# Nanobody edits at a charged sheet surface of a bacterial SRPBCC family protein

A binder at this site has to cover exposed hydrophobic side chains while accommodating the acidic and basic groups around them. The target is a bacterial SRPBCC family protein, the surface is formed mostly by β-strands, and the binder is a nanobody. Every structure and binding outcome here is computed; none is measured.

Target sequence: MNYSCDCTINRPRDTVIALFDSTENLPKWQDGLVSFDHVSGSPGQEGAVSRLRYQMGKREIEMVETITERALPDRFAATYEADGVWNIVENRFEALGDRTRWQIDTEFRCKGMMRIMAFLMPGAFRKQTEKMMQSFKSFAESQ

Starting nanobody: DVQLQASGGGSVQAGGSLRLSCVASQNIGWYYVGGWYRQVPGSQRERVALIEGEFTNYAGSVEGRFTISRDNAKNSIYLQMNNLKPEDSAVYYCRAITGGPYWGQGTQVTVSS

In silico complex, binder last:
């Protein structure tokens, strides 16, 4: 399952990147984040592996992030693996004068029960991506 | 350090097939994120395929024609390229991402009309 989402952030790109590229900021805009733990590689660099834990209602979800591309300020990409769900997220940032266009291209692969749930609720992944992007936009514009 | 040796490039007519191989100097393990990238002169290097565990991902231009695979016992990843087109002509690079990244040397693929 592949889709793209974008939004315009009313902050200059250098400011957006500084806010985006900060693990200290993750809890400030990623709803439900409980912990971010570096596992291997150089923190924040290509090849770095981290564990992220989220509280989603009654459930706790653990993801493994691997950074696949770091070409800031233009691009940042990572893979995320959780039980039954894998995705790649490709972030692109375009400077529009004193504003920034943020585009996400992503693909999800699902197994087991998550495959059935993805078939029954095909818009759920897109809505979650859009929600996360709006949260970061609101955070970045308030700084 | 992980060193990567890519091989299997060459010349082929459109519609043909090639299989690229990439051997790592160390046991990468099945959890490593590996990939194939390609570069046409004058362009940026672009992602062709990724493999992470049992999951694979492909660029839209190659999906259905190319298959990435892994053999952990041989410390290798592969790219099976079928139904090759002239626009697939490029230098192909393998990459070990996890803990790295490490790049292989390129192998030239040339597809003639």
């Amino acid at each position: 399952m592949n889709y793209s989402c974008d939004c315009t952030i009313n902050r200059p790109r250098d400011t957006v990147i500084a806010l985006f590229d900060s693990t200290e900021n993750l809890p400030k805009w990623q709803d439900g984040l409980v912990s971010f733990d570096h596992v291997s590689g150089s923190p924040g660099q290509e090849g770095a592996v981290s564990r992220l834990r989220y509280q989603m209602g009654k459930r706790e979800i653990e993801m493994v992030e691997t950074i696949t591309e770091r070409a800031l300020p233009d691009r940042f990409a990572a893979t995320y693996e959780a039980d039954g769900v894998w995705n790649i997220v490709e972030n692109r940032f375009e400077a529009l004068g004193d504003r920034t266009r943020w585009q996400i291209d992503t693909e999800f692969r699902c197994k087991g029960m998550m495959r059935i749930m993805a078939f029954l609720m095909p818009g759920a992944f897109r809505k979650q991506t859009e929600k996360m992007m709006q949260s970061f936009k609101s955070f970045a514009e308030s700084q | 350090d992980v060193q990567l040796q890519a091989s299997g490039g060459g010349s082929v007519q459109a519609g043909g097939s090639l299989r690229l191989s990439c051997v790592a100097s160390q046991n990468i393990g099945w959890y490593y994120v590996g990939g194939w990238y390609r570069q046409v002169p004058g362009s940026q290097r672009e992602r062709v395929a990724l493999i992470e565990g049992e999951f694979t991902n492909y660029a839209g231009s190659v999906e259905g024609r190319f298959t990435i695979s892994r053999d952990n016992a041989k410390n290798s990843i592969y790219l099976q390229m079928n139904n090759l087109k002239p626009e697939d002509s490029a230098v192909y690079y393998c990459r070990a991402i996890t803990g790295g990244p490490y790049w292989g040397q390129g192998t030239q693929v040339t597809v003639s009309s």

Numbering is sequential along each chain and follows no antibody scheme. Edits are always in the binder, and each mutant is made from and compared with the baseline, the best design so far.

## F55M

Binder Phe55, in CDR2, lies against target Glu81, Trp86, Arg109 and Lys111. In the presence of F55M, predicted binding appears greatly diminished. No reliable pose emerges, perhaps because flexible methionine cannot replace a flat ring among these side chains.

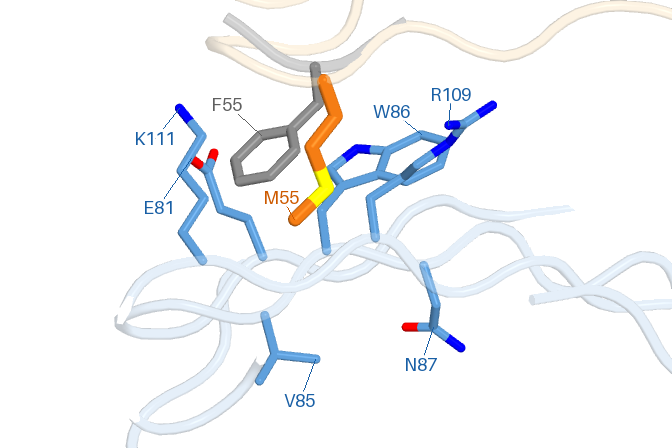
F55M overlaid on the earlier pose near target Glu81, Trp86, Arg109 and Lys111, with the old side chain gray, the new one orange and target residues blue. Each close-up shows one of several predicted models, with close polar atoms joined by dashes; the text counts only contacts that most of the models share.

## V33P

Binder Val33, in CDR1, rests against target Thr66. V33P amounts to a large loss for predicted binding. The complex cannot be modelled with confidence; proline removes a backbone NH and may distort the local structure.

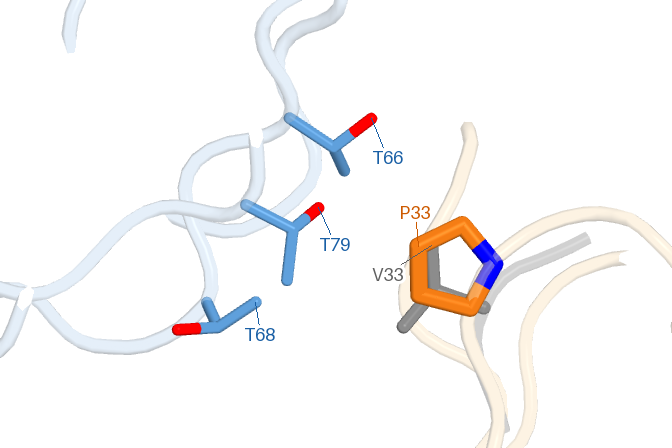
V33P with target Thr66, Thr68 and Thr79.

## P101R

Binder Pro101, in CDR3, contacts target Glu46. Compared with the baseline, P101R produces much looser predicted binding. Although arginine could pair with glutamate, no dependable pose results, and the side chain may simply be too long.

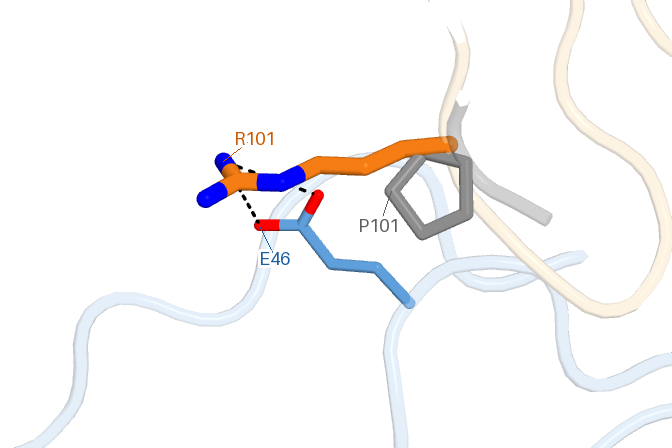
P101R beside target Glu46.

## F55P

This edit replaces the binder ring that meets target Glu81, Trp86, Arg109 and Lys111. Set against the baseline, F55P is far inferior in predicted binding. Its placement is uncertain, plausibly because proline both removes the aromatic surface and constrains CDR2.

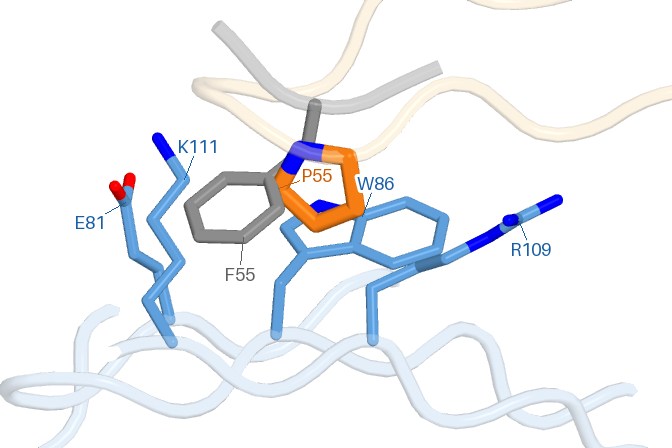
F55P overlaid on the earlier pose, with target Glu81, Trp86, Arg109 and Lys111.

## V33Q+E54D+P101E

Binder Val33 and Pro101 touch target Thr66 and Glu46, respectively, while binder Glu54 in CDR2 forms a salt bridge with target Lys111. With these edits, predicted binding appears sharply diminished. No credible pose is found. Placing an acid beside target Glu46 could contribute, but the edits cannot be separated.

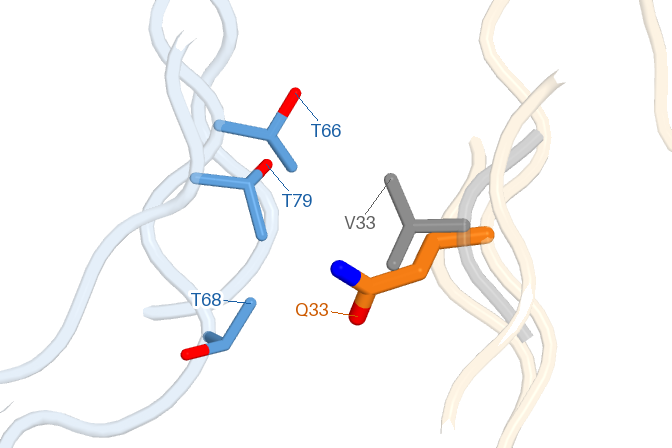
V33Q overlaid on the earlier pose, with target Thr66, Thr68 and Thr79.

## V33I+F55R+Y58F

Binder Val33 meets target Thr66, binder Phe55 occupies the patch around target Trp86, and binder Tyr58 in CDR2 grazes target Glu107. The combination is a heavy loss for predicted binding. The pose is unresolved. Exchanging the ring for a cation near target Arg109 and Lys111 is one possible cause.

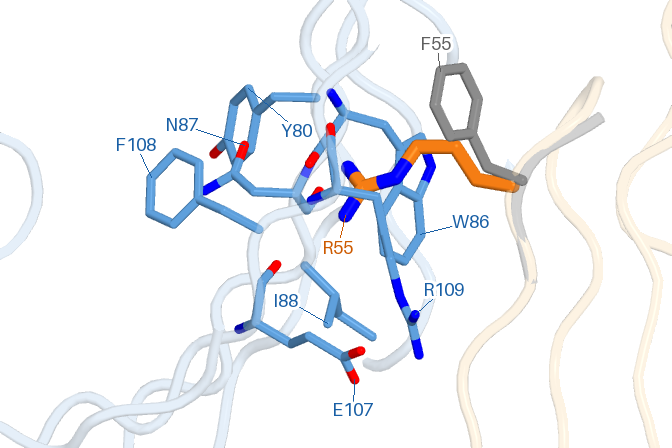
F55R overlaid on the earlier pose, with target residues including Trp86, Glu107 and Arg109.

## T98R

Binder Thr98, in CDR3, sits against target Val49. T98R produces looser predicted binding than the baseline. The arginine keeps that contact, packs and hydrogen-bonds with target Thr66, and forms a salt bridge with target Glu81. These added contacts do not explain the decline.

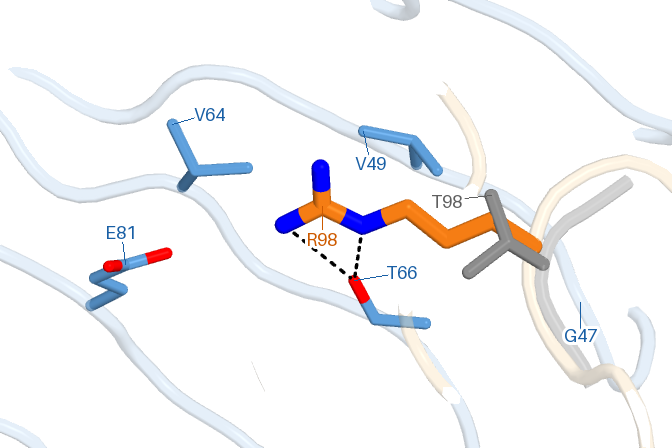
T98R with target Val49, Thr66 and Glu81.

## L50T+Y58I+I97L

In CDR2, binder Leu50 brushes target Thr79 and Ile88, and binder Tyr58 brushes target Glu107; in CDR3, binder Ile97 leans on target Thr68. The mutant proves far inferior in predicted binding. Without a trustworthy pose, no single edit can be blamed.

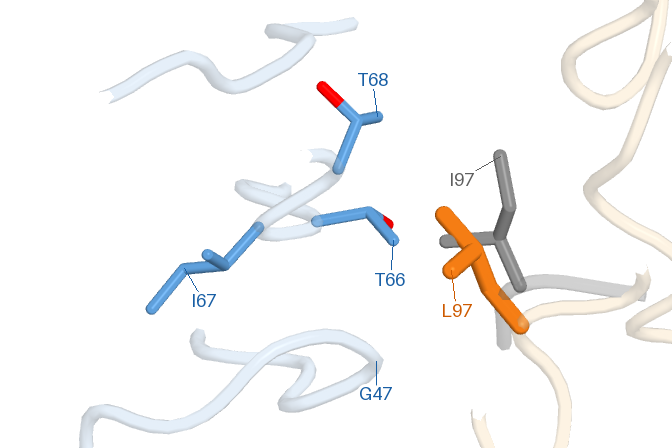
I97L overlaid on the earlier pose, with target Gly47, Thr66 and Thr68.

## E52Q+F55W+I97L

Binder Glu52, in CDR2, hydrogen-bonds to target Thr79 and Trp86 and lies close to the like-charged target Glu81. Binder Phe55 covers the Trp86 patch, and binder Ile97 contacts target Thr68. With these edits, predicted binding appears enhanced, and all three enter the baseline.

Binder Gln52 keeps both hydrogen bonds without the charge. Binder Trp55 retains the old ring's partners, adds target Gly84, Val85 and Cys110, and hydrogen-bonds to target Glu81. Binder Leu97 extends to target Glu46 and Gly47. Reduced repulsion and broader packing probably help, although no edit is isolated.

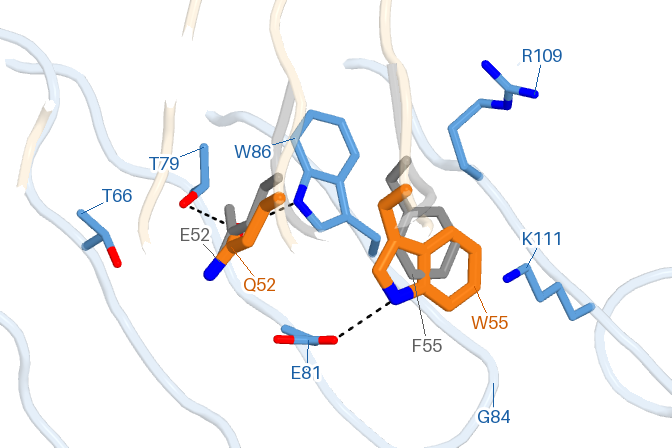
F55W and E52Q with target Thr79, Glu81, Trp86, Arg109 and Lys111.

## V33Y+W55E+P101T

Binder Val33 touches target Thr66, binder Trp55 spans the Trp86 patch, and binder Pro101 touches target Glu46. Together the edits are a loss for predicted binding. Binder Tyr33 contacts target Thr68 instead, and binder Thr101 stays against Glu46. Binder Glu55 gains a salt bridge to target Lys111 but gives up much of the ring's packing and its hydrogen bond, which may outweigh that gain.

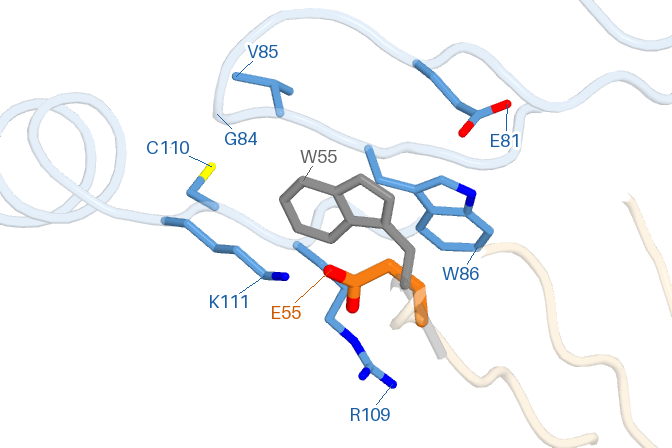
W55E with target Glu81, Trp86, Arg109 and Lys111.

## Y58F

Binder Tyr58 makes only glancing contact with target Glu107. Y58F produces predicted binding about equivalent to the baseline's and is not retained. Phenylalanine is equally peripheral, so the hydroxyl seems to contribute little.

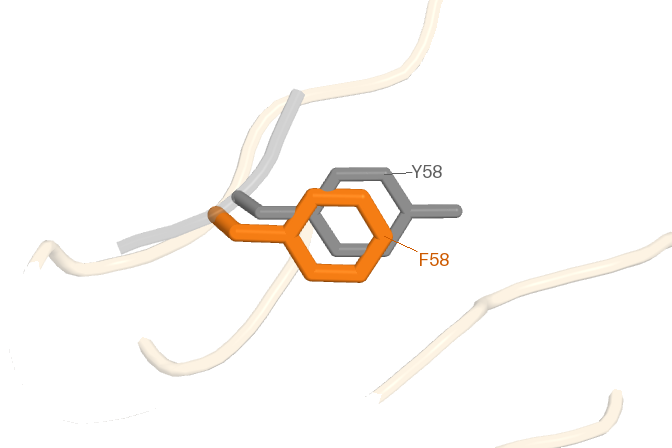
Y58F, with no target residue near enough to be drawn.

## N57Y

Binder Asn57, in CDR2, lies against target Trp86 and hydrogen-bonds to target Glu107. The N57Y mutant is superior in predicted binding and becomes the baseline. Tyrosine loses the hydrogen bond but contacts target Trp86, Ile88 and Glu107. Covering more hydrophobic surface appears to be worth the exchange.

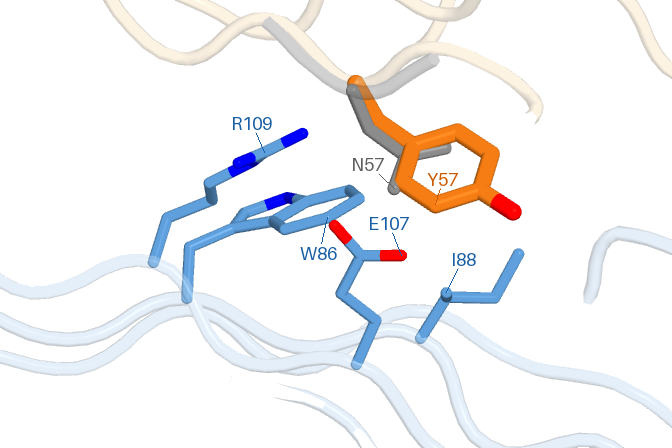
N57Y with target Trp86, Ile88 and Glu107.

## Y57H+G99L+G100S

Binder Tyr57 covers target Trp86, Ile88 and Glu107. In CDR3, binder Gly99 skims target Gly41, Ser42 and Gly47, and binder Gly100 skims target Glu46 and Gly47. With these edits, predicted binding appears greatly diminished.

Binder His57 keeps its partners and hydrogen-bonds to Glu107, but neither glycine replacement holds a stable contact. Binder Arg95 loses its hydrogen bond to the target Thr68 backbone, and binder Tyr32 and Leu50 lose packing against target Val49 and Trp86, respectively. CDR3 may need its glycines to lie close, though the histidine could share responsibility.

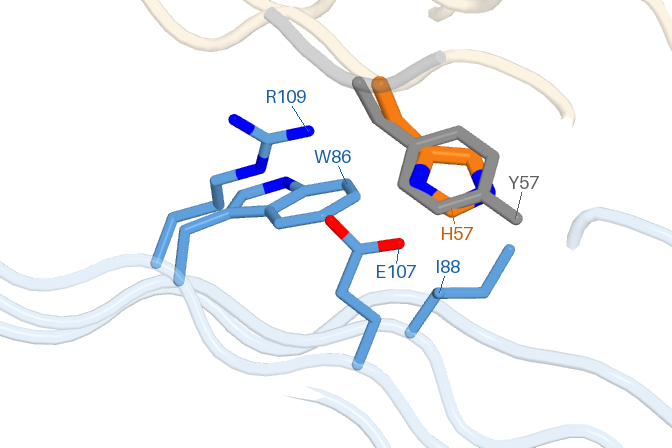
Y57H with target Trp86, Ile88 and Glu107.

## P101S

Binder Pro101 still rests on target Glu46. P101S is a gain for predicted binding and is carried forward. Serine touches the same residue, so the contacts offer no explanation; a small polar side chain with a freer backbone may let CDR3 settle.

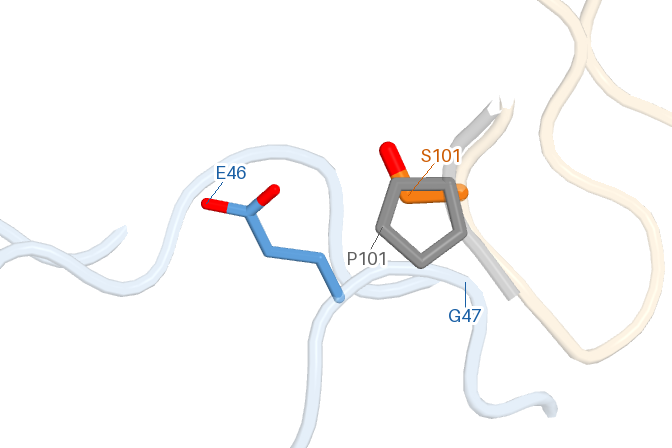
P101S with target Glu46 and Gly47.

## E54R

Binder Glu54 forms a salt bridge with target Lys111. E54R produces roughly equivalent predicted binding, and the baseline stands. Arginine brings like charges together, while its backbone hydrogen-bonds to Lys111. Tolerance of this reversal suggests that the salt bridge matters little.

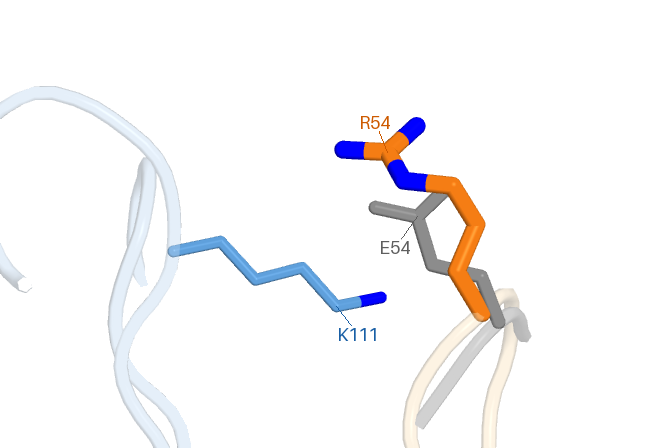
E54R beside target Lys111.

## W55Y

Binder Trp55 hydrogen-bonds to target Glu81 and covers the patch around target Trp86. W55Y is essentially indistinguishable from the baseline in predicted binding and is not adopted. Tyrosine contacts target Glu81, Trp86, Arg109 and Lys111 and hydrogen-bonds to the target Val85 backbone. Binder Gln52 gains contacts with target Thr66 and Trp86, while binder Glu63 loses its salt bridge to target Arg109. Either aromatic ring apparently serves.

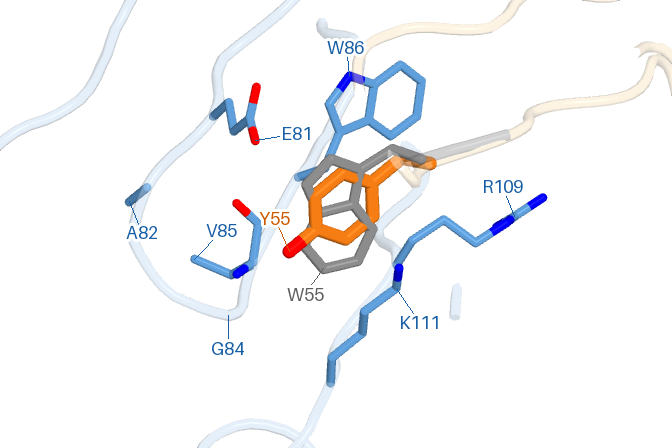
W55Y with target Glu81, Val85, Trp86, Arg109 and Lys111.

## W55Y+T56I+Y57N

Binder Trp55 and Tyr57 both contact target Trp86, and binder Thr56 between them grazes target Arg109. With these edits, predicted binding appears diminished. Binder Tyr55 stays on the patch, and the backbone of binder Ile56 hydrogen-bonds to Arg109. Binder Asn57 regains its hydrogen bond to target Glu107 but loses target Ile88. Given the single mutants, reverting position 57 is the likeliest cause, although T56I is untested alone.

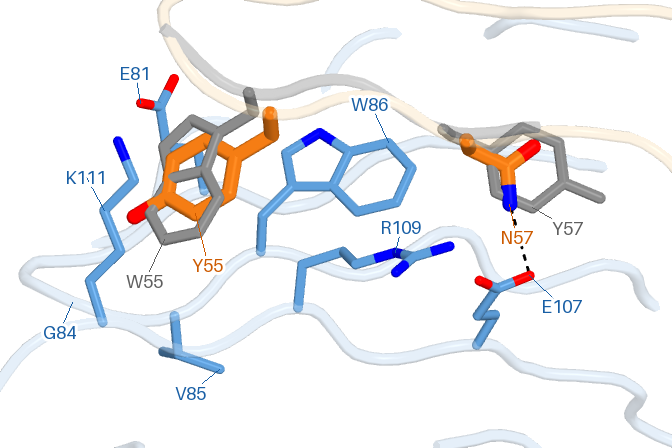
W55Y and Y57N with target Trp86, Glu107 and Arg109.

## S101F

Binder Ser101 lies against target Glu46. S101F is a large loss for predicted binding. Phenylalanine makes no persistent target contact, which, as with arginine, suggests that bulk is poorly accommodated here.

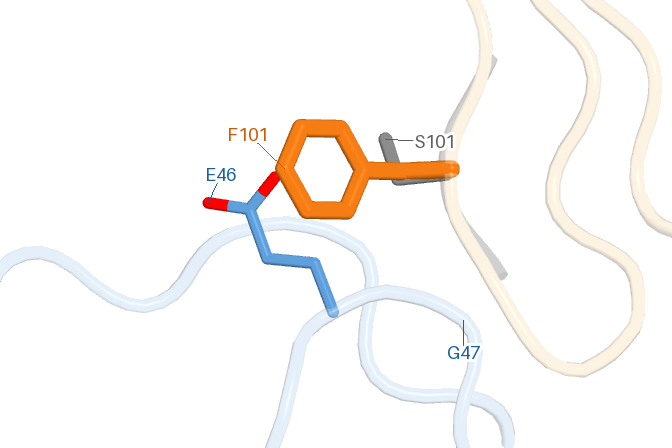
S101F with target Glu46 and Gly47.

## The final design and what the target favors

The best design carries E52Q+F55W+N57Y+I97L+P101S. It has a confidently modelled interface and is predicted to bind far better than the starting nanobody.

Final nanobody: DVQLQASGGGSVQAGGSLRLSCVASQNIGWYYVGGWYRQVPGSQRERVALIQGEWTYYAGSVEGRFTISRDNAKNSIYLQMNNLKPEDSAVYYCRALTGGSYWGQGTQVTVSS

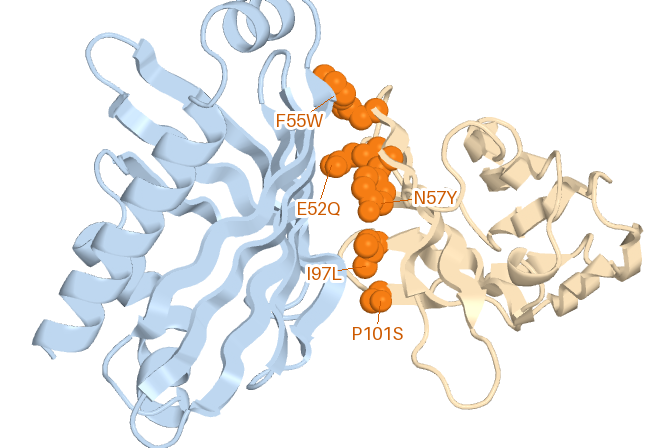
The final complex, with the target pale blue, the binder pale orange and side chains that differ from the start as orange spheres.

The predictions favor aromatic coverage around target Trp86: tryptophan or tyrosine at binder position 55, and tyrosine at 57 reaching target Ile88. Neutral Gln52 near target Glu81 and Leu97 against target Gly47, Thr66 and Thr68 also suit the site, with support only from a combined mutant. Beside target Glu46, a small residue is preferred at binder position 101, with serine the best tried.

Binder Arg95 pairs with target Glu46, and binder framework residues Arg47 and Glu63 pair with target Glu90 and Arg109, but their importance is untested. Binder positions 54 and 58 tolerate arginine and phenylalanine, respectively. The predictions disfavor non-aromatic residues at 55, proline at 33, arginine at 98, bulk at 101 and, less certainly, replacing binder Gly99 and Gly100. An added salt bridge does not by itself ensure better predicted binding on this surface.